User: The target is the SAM domain of human StAR-related lipid transfer protein 13.

Target sequence: QQEIEAKEACDWLRAAGFPQYAQLYEDSQFPINIVAVKNDHDFLEKDLVEPLCRRLNTLNKCASMKLD

Starting antibody Fv: VH: QITLKESGPTLVKPTQTLTLTCTVSGFSLTDYEVNWIRQPPGKALEWLGVIGKSGFATYNAAFMSRLTITKDNSKNQVVLTMNNMDPVDTATYYCARALDDTNKGTFGYWGQGTLVTVSS VL: DIQMTQSPSSLSASVGDRVTITCKASQDISNNLAWYQQKPGKAPKLLIYDATSRHTGVPDRFSGSGYGTDFTFTISSLQPEDIATYFCQQYKKTPPTFGQGTKLEIK

Computed backbone of the complex, before any changes:
Amino acid sequence: QQEIEAKEACDWLRAAGFPQYAQLYEDSQFPINIVAVKNDHDFLEKDLVEPLCRRLNTLNKCASMKLD
Amino acid sequence: QITLKESGPTLVKPTQTLTLTCTVSGFSLTDYEVNWIRQPPGKALEWLGVIGKSGFATYNAAFMSRLTITKDNSKNQVVLTMNNMDPVDTATYYCARALDDTNKGTFGYWGQGTLVTVSS
Amino acid sequence: DIQMTQSPSSLSASVGDRVTITCKASQDISNNLAWYQQKPGKAPKLLIYDATSRHTGVPDRFSGSGYGTDFTFTISSLQPEDIATYFCQQYKKTPPTFGQGTKLEIK
């Protein structure tokens, strides 16, 4: 269930041009600071910021449940 | 006085890894993003990627399989690493910064550039 | 990626002439367009941002217009020091992309 959601989020990240975040998740570097990510993508990727943050939030939730 | 300066090797053999350093002055890397842009001889500029204020990078999809951008805020350095260089990668490499916070996406400050030749 | 098409690719004009260069984007970029001047062996210099706004210190003879997909850069009275290549750049979407340039020469 959570593995399916995480896989779908990572697949989207790779397809949308954000493979680095999928790699960070696989390297157990989540949870991630979504506000900091948003601030680093706020000038050229405005139409992608909301979808990106949504997937990162999903991965944050998935990572928190694994550690618990 | 805002400055950026590229340094690194000027000759690289095919298949080798290129590492370039951009040293910045007059602003903090925690306040502004730094871009890498290259220009093959006689051709248009190509944006390679950017490293943001918080250290997250975004890459041009055409290069992202072999490109890494990192930084060290305390050293005022941004580092470009590009694997598996090919003669078509011969270009002048620039680091650049946005004009200001309100004109993001425009490149108001440029390094002098460094020509990297990829040849046997 | 958004393609930027400039015309003409080269231009020869006399001192005092009005010079016009156009740039067309493959999709709507609103006013997110910049114009640069680049002299041989030098880094680009920003002239115009937001399609129409002159950067500090840029002479009044340089101007830009347009919105959406069709943009124009004008030098109202060409000067000898304006010999350079000029190019546009969109910054609406990643990756930012550049026109291939217009080489301007003096007759």
């Amino acid at each position: 269930q959570q593995e399916i959601e995480a896989k779908e989020a990572c697949d989207w990240l790779r397809a949308a041009g954000f493979p680095q975040y999928a790699q960070l998740y696989e390297d157990s570097q989540f949870p991630i600071n979504i506000v900091a990510v948003k601030n680093d993508h706020d000038f050229l990727e405005k139409d992608l910021v909301e979808p990106l943050c949504r997937r990162l939030n999903t991965l944050n939730k998935c990572a928190s449940m694994k550690l618990d | 006085q805002i400055t950026l300066k590229e340094s690194g090797p000027t000759l690289v053999k095919p298949t080798q890894t290129l590492t370039l350093t951009c040293t910045v002055s007059g602003f903090s890397l925690t306040d502004y993003e730094v871009n890498w842009i290259r220009q093959p001889p006689g051709k248009a500029l190509e944006w390679l990627g950017v490293i943001g204020k918080s250290g997250f990078a975004t890459y041009n999809a055409a290069f992202m399989s072999r490109l890494t951008i990192t930084k060290d805020n305390s050293k005022n350095q941004v580092v470009l690493t590009m694997n598996n260089m090919d003669p078509v990668d011969t270009a002048t490499y620039y680091c650049a910064r946005a004009l200001d916070d309100t004109n993001k996406g425009t490149f108001g400050y440029w390094g002098q550039g460094t020509l990297v030749t990829v040849s046997s | 990626d958004i393609q930027m098409t400039q015309s003409p690719s080269s231009l020869s004009a006399s001192v005092g002439d009005r010079v016009t260069i156009t740039c067309k984007a493959s999709q709507d970029i609103s006013n997110n367009l910049a114009w640069y001047q680049q002299k041989p062996g030098k880094a680009p210099k920003l002239l115009i941002y937001d399609a129409t706004s002159r950067h500090t210190g840029v002479p009044d003879r340089f101007s830009g217009s347009g919105y959406g997909t069709d943009f124009t850069f004008t030098i109202s009275s060409l000067q000898p020091e304006d010999i350079a290549t000029y190019f546009c750049q969109q910054y609406k979407k990643t990756p930012p992309t550049f026109g291939q340039g217009t080489k301007l020469e003096i007759k």

All structures and effects on binding here are a model's predictions, presumably reasonable, but not measurements.

The first trial changes H:Phe56 to Tyr and H:Thr58 to Phe (numbering is sequential, H: and L: mark the heavy and light chains, and target residues have no prefix). H:Phe56 rests against Tyr21, Ala36, Val37 and Asp40, while H:Thr58 hydrogen-bonds to His41 and Glu45. What happens?

Reply: Predicted binding is essentially unchanged. The variant cannot be placed reliably, so its contacts are unknown. The starting design remains the baseline, the best so far.

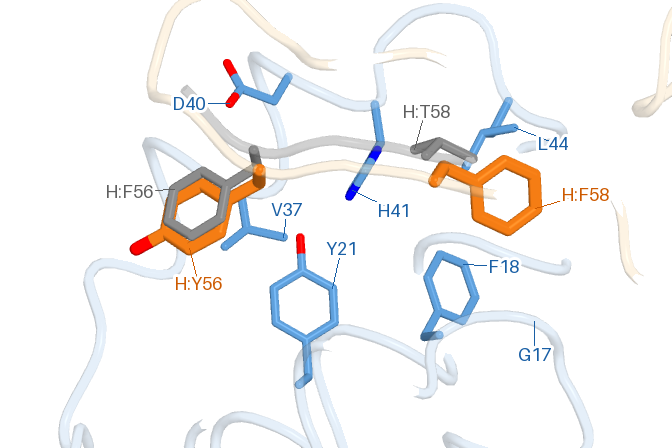
H:Phe56 to Tyr and H:Thr58 to Phe near Tyr21, Asp40 and His41, with old side chains gray, new ones orange and target residues blue. In every panel, a dashed line is a polar contact in that particular model; only those that persist from model to model count as bonds in the text.

User: What about L:Tyr91 to Met and L:Pro96 to Tyr? The original tyrosine grazes Leu44, and the proline sits against it.

Reply: Predicted binding stays about level, and the baseline stands. The antibody shifts: L:Met91 has no lasting contact, L:Tyr96 brushes Phe43, and H:Thr58 meets Phe43 and Leu44. Packing elsewhere is lost and H:Glu33 nears the similarly charged Asp42, so gains and losses may cancel.

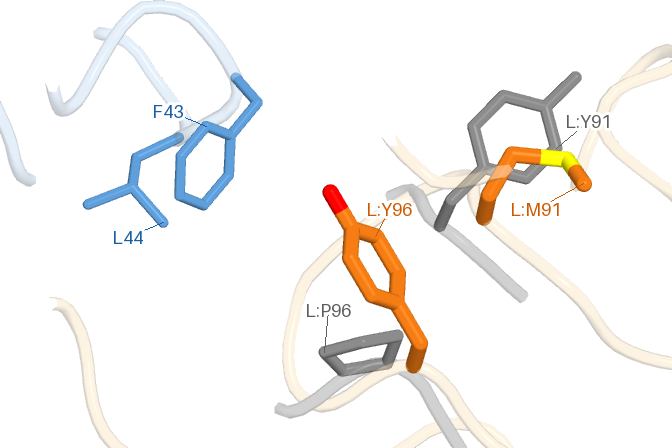
L:Pro96 to Tyr and L:Tyr91 to Met beside Phe43 and Leu44.

User: Next come H:Glu33 to Ile and L:Thr52 to Ser. The glutamate, in CDR-H1, just reaches Phe43; the threonine has no consistent target contact.

Reply: There is no appreciable change in predicted binding, and neither is kept. The placement is too uncertain to explain why.

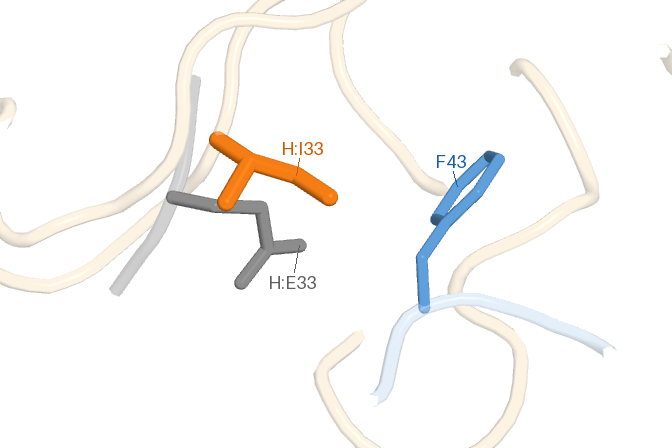
H:Glu33 to Ile near Phe43.

User: And H:Ser54 to Tyr with H:Thr58 to Phe, both in CDR-H2? The serine touches Ala36 and has a backbone hydrogen bond with Asp40; the threonine bonds to His41 and Glu45.

Reply: Predicted binding is much stronger, and this becomes the baseline. H:Tyr54 keeps the serine's contacts and also lies against Asn39 and Asp40. H:Phe58 trades hydrogen bonds for a hydrophobic patch formed by Phe18, Phe43 and Leu44. Burying these rings plausibly outweighs the lost polar contacts, including light-chain links to Glu45 and Asp47. Neither change earns the credit alone, and H:Phe58 brings no gain in its earlier pairing.

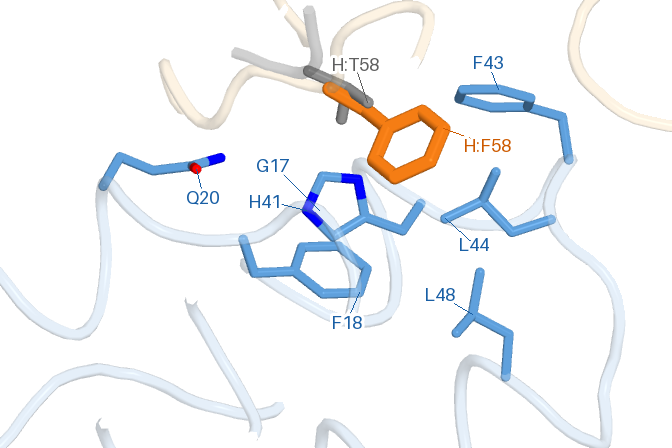
H:Thr58 to Phe among Phe18, His41, Phe43 and Leu44.

User: How about H:Val50 to Asn, H:Lys53 to His and H:Ala57 to Leu? The valine contacts Phe43, while the lysine and alanine have backbone hydrogen bonds with Asp40 and Gln20, respectively.

Reply: This sharply reduces predicted binding, so the baseline holds. No dependable pose emerges. Polar asparagine may suit the Phe43 ring poorly, but any of the three could be responsible.

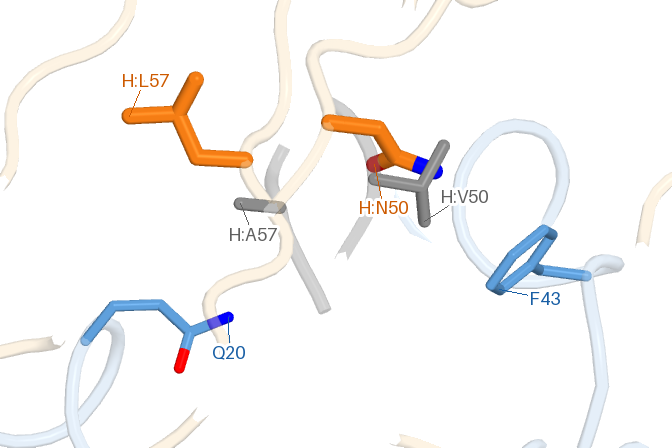
H:Ala57 to Leu and H:Val50 to Asn with Gln20 and Phe43.

User: What follows from H:Tyr54 to Asn and H:Lys104 to Asn? The tyrosine covers Ala36, Asn39 and Asp40, and the CDR-H3 lysine forms a salt bridge with Asp42.

Reply: Predicted binding is weaker, and the pair is dropped. H:Asn54 adds a hydrogen bond to Asp40 but loses Asn39, while H:Asn104 only skims Asp42. The missing ring, the missing charge pair or both probably account for it.

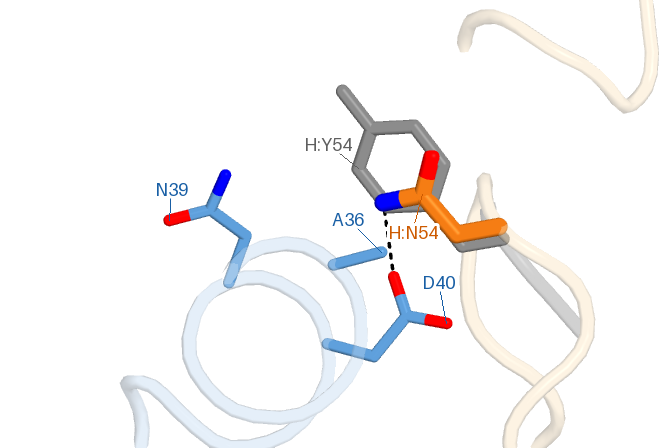
H:Tyr54 to Asn beside Ala36, Asn39 and Asp40.

User: Consider H:Tyr54 to His, on that same helical surface, with H:Ala57 to Leu, at the backbone link to Gln20.

Reply: Predicted binding is reduced, leaving the baseline in place. H:His54 preserves the tyrosine's contacts and adds a hydrogen bond to Asp40; H:Leu57 gains packing against Gln20 and a backbone bond with His41. However, H:Val50 and H:Phe58 both lose Phe43, which may matter more than the additions.

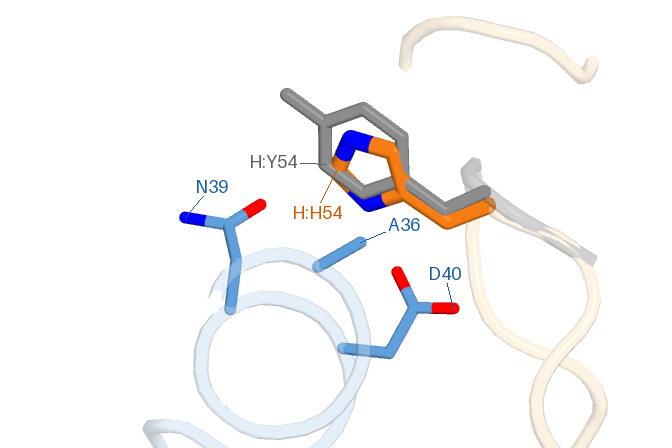
H:Tyr54 to His beside Ala36, Asn39 and Asp40.

User: What of H:Tyr54 to Thr, H:Phe56 to Val and H:Ala57 to Leu? Both rings lie against Ala36 and Asp40, and the alanine bonds to Gln20.

Reply: The result is weaker predicted binding, and none is retained. In a shifted pose, H:Thr54 and H:Val56 still reach Asp40, but the loop's backbone bonds to it disappear and H:Leu57 loses hold of the target. Short, beta-branched side chains may support this loop's fit less well than rings.

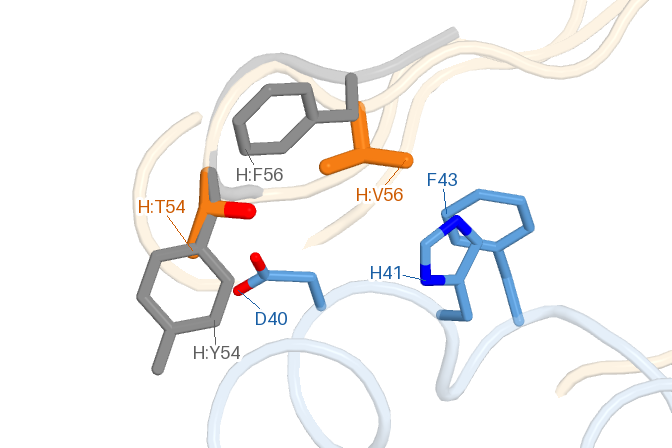
H:Phe56 to Val and H:Tyr54 to Thr near Asp40, His41 and Phe43, with the old binder overlaid on the new pose.

User: Another trial combines H:Phe56 to Tyr, H:Gly105 to Leu and L:Ser53 to Thr. Only the phenylalanine has steady contacts, with Tyr21, Ala36, Val37 and Asp40.

Reply: Predicted binding improves, and all three enter the baseline. H:Tyr56 keeps the same partners, H:Leu105 reaches Phe43, and L:Thr53 stays out of contact. Extra hydrophobic cover for Phe43 is a likely explanation, though the leucine is not tested alone.

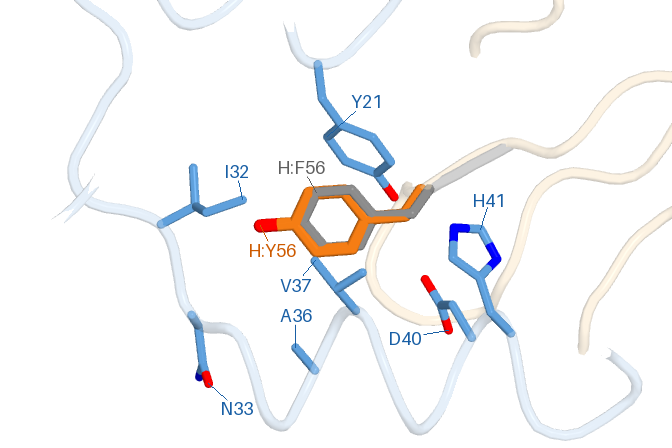
H:Phe56 to Tyr among Tyr21, Ala36, Val37 and Asp40.

User: And H:Lys53 to Glu with H:Thr102 to Gly? The lysine has its backbone bond with Asp40; the threonine has no regular partner on the target.

Reply: Predicted binding is slightly weaker, so the baseline stays. H:Glu53 keeps the bond but puts negative charge near Asp40, H:Gly102 makes no stable contact, and L:Lys93 loses its packing against Glu45. Repulsion in this setting or a floppier CDR-H3 could contribute.

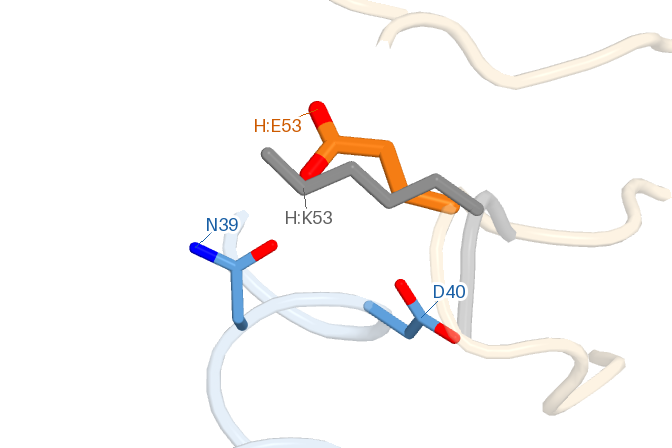
H:Lys53 to Glu near Asn39 and Asp40.

User: What about H:Glu33 to Ala with H:Lys53 to Glu? H:Glu33 now has no persistent target contact, and H:Lys53 still bonds to Asp40.

Reply: Together they give stronger predicted binding and form the new baseline. H:Ala33 remains out of contact, and H:Glu53 keeps the backbone bond without the close approach of like charges. H:Lys104 settles against Asp40, and L:Lys93 forms a salt bridge with Glu45. Removing one glutamate may make another tolerable near this acidic surface, although the separate effects are unresolved.

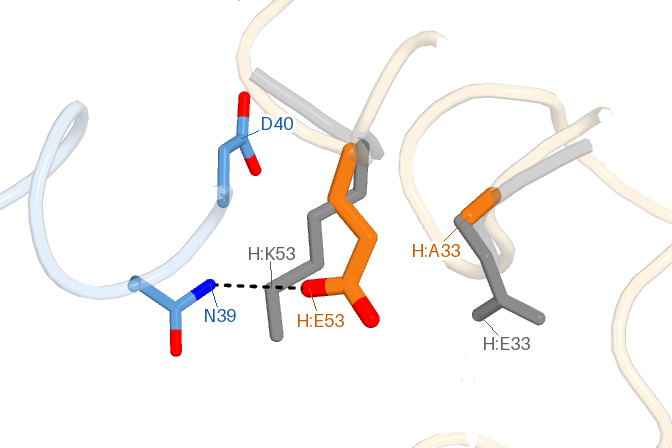
H:Lys53 to Glu and H:Glu33 to Ala with Asn39 and Asp40.

User: Take H:Glu53 to Lys, H:Tyr54 to Ser and H:Tyr56 to Phe. All three have backbone bonds with Asp40, and the rings lie along its helix.

Reply: Predicted binding is reduced, and the baseline is kept. The backbone bonds survive and H:Phe56 matches the tyrosine's contacts, but H:Ser54 no longer packs against Asn39 or Asp40. H:Lys104 also loses those two residues, and the L:Lys93 salt bridge goes. The missing ring at H:54 is a plausible cause.

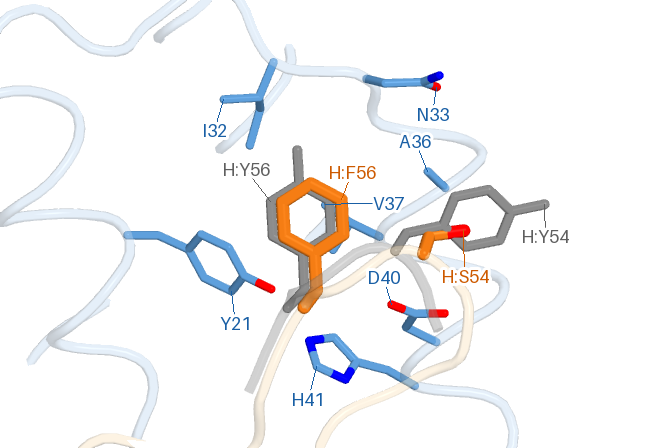
H:Tyr56 to Phe and H:Tyr54 to Ser near Tyr21, Ala36, Val37 and Asp40.

User: What if only H:Glu53 to Lys and H:Tyr54 to Ser are made, starting from those same contacts around Asp40?

Reply: Predicted binding is again weaker, so neither carries forward. Both keep their backbone bonds, but the packing at H:54 vanishes and H:Lys104 loses Asn39, Asp40 and Phe43. The decline therefore does not require a change at H:56, though H:53 and H:54 remain entangled.

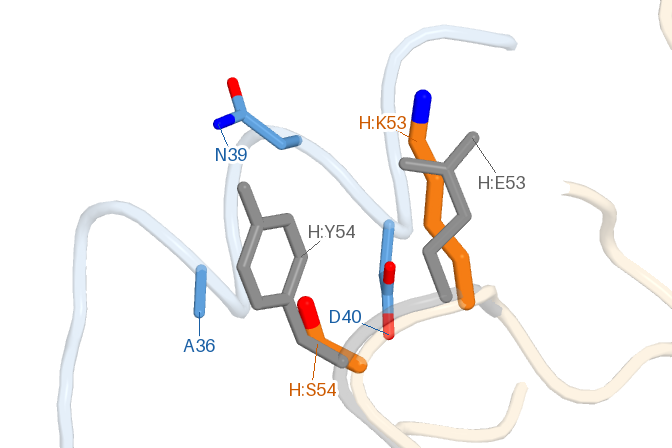
H:Tyr54 to Ser and H:Glu53 to Lys beside Ala36, Asn39 and Asp40.

User: How do H:Val50 to Ile and H:Tyr54 to Phe fare? The valine touches Phe43; the tyrosine spans Ala36, Asn39 and Asp40.

Reply: Predicted binding is about the same, and the baseline stands. Both replacements keep those contacts, although H:Lys104 leaves Asp40 and the L:Lys93 salt bridge gives way to packing. This suggests the ring at H:54 matters more than its hydroxyl.

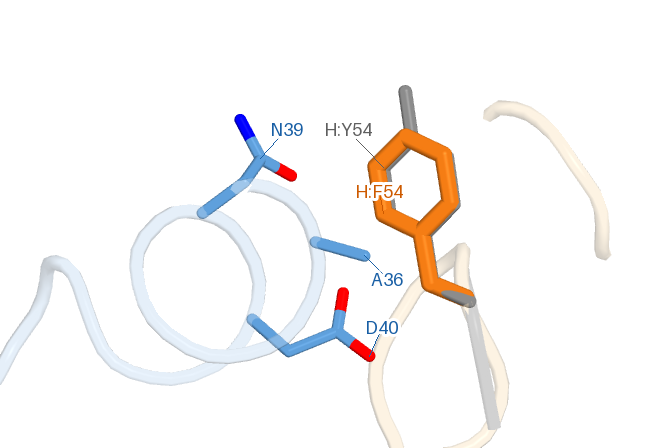
H:Tyr54 to Phe beside Ala36, Asn39 and Asp40.

User: Which design is best overall?

Reply: The one carrying H:Glu33 to Ala, H:Lys53 to Glu, H:Ser54 to Tyr, H:Phe56 to Tyr, H:Thr58 to Phe, H:Gly105 to Leu and L:Ser53 to Thr. Its predicted binding is far stronger than the starting design's, with a confidently modelled interface.

Its sequence: VH: QITLKESGPTLVKPTQTLTLTCTVSGFSLTDYAVNWIRQPPGKALEWLGVIGEYGYAFYNAAFMSRLTITKDNSKNQVVLTMNNMDPVDTATYYCARALDDTNKLTFGYWGQGTLVTVSS VL: DIQMTQSPSSLSASVGDRVTITCKASQDISNNLAWYQQKPGKAPKLLIYDATTRHTGVPDRFSGSGYGTDFTFTISSLQPEDIATYFCQQYKKTPPTFGQGTKLEIK

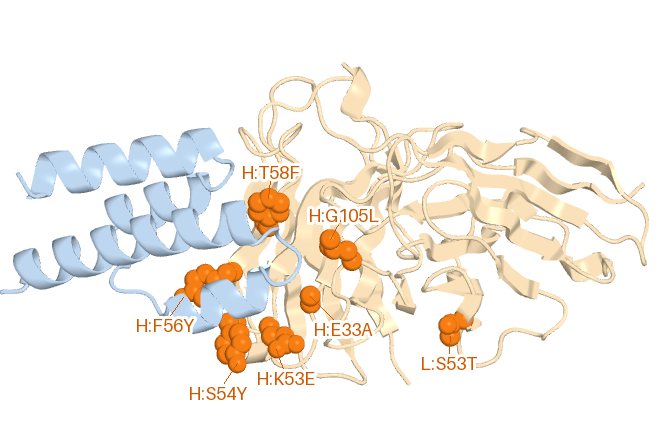
The whole final complex, with the target pale blue, the binder pale orange and side chains that differ from the start as orange spheres.

User: What does this target want from a binder?

Reply: The predictions favor a CDR-H2 that holds Asp40 through backbone hydrogen bonds from H:53 to H:56, with Tyr or Phe at H:54 and H:56 lying along that helix. They also favor hydrophobic cover for Phe43 from H:Val50, H:Leu105 and H:Phe58, which reaches Phe18 and Leu44 too. H:Lys104 and L:Lys93 supply positive partners for Asp42 and Glu45, while glutamate at H:53 is favored only in the combination with alanine at H:33.

They argue against smaller polar residues at H:54 and, more tentatively, against valine at H:56, asparagine at H:50 or H:104, and leucine at H:57. Because every trial combines changes, these preferences are inferences.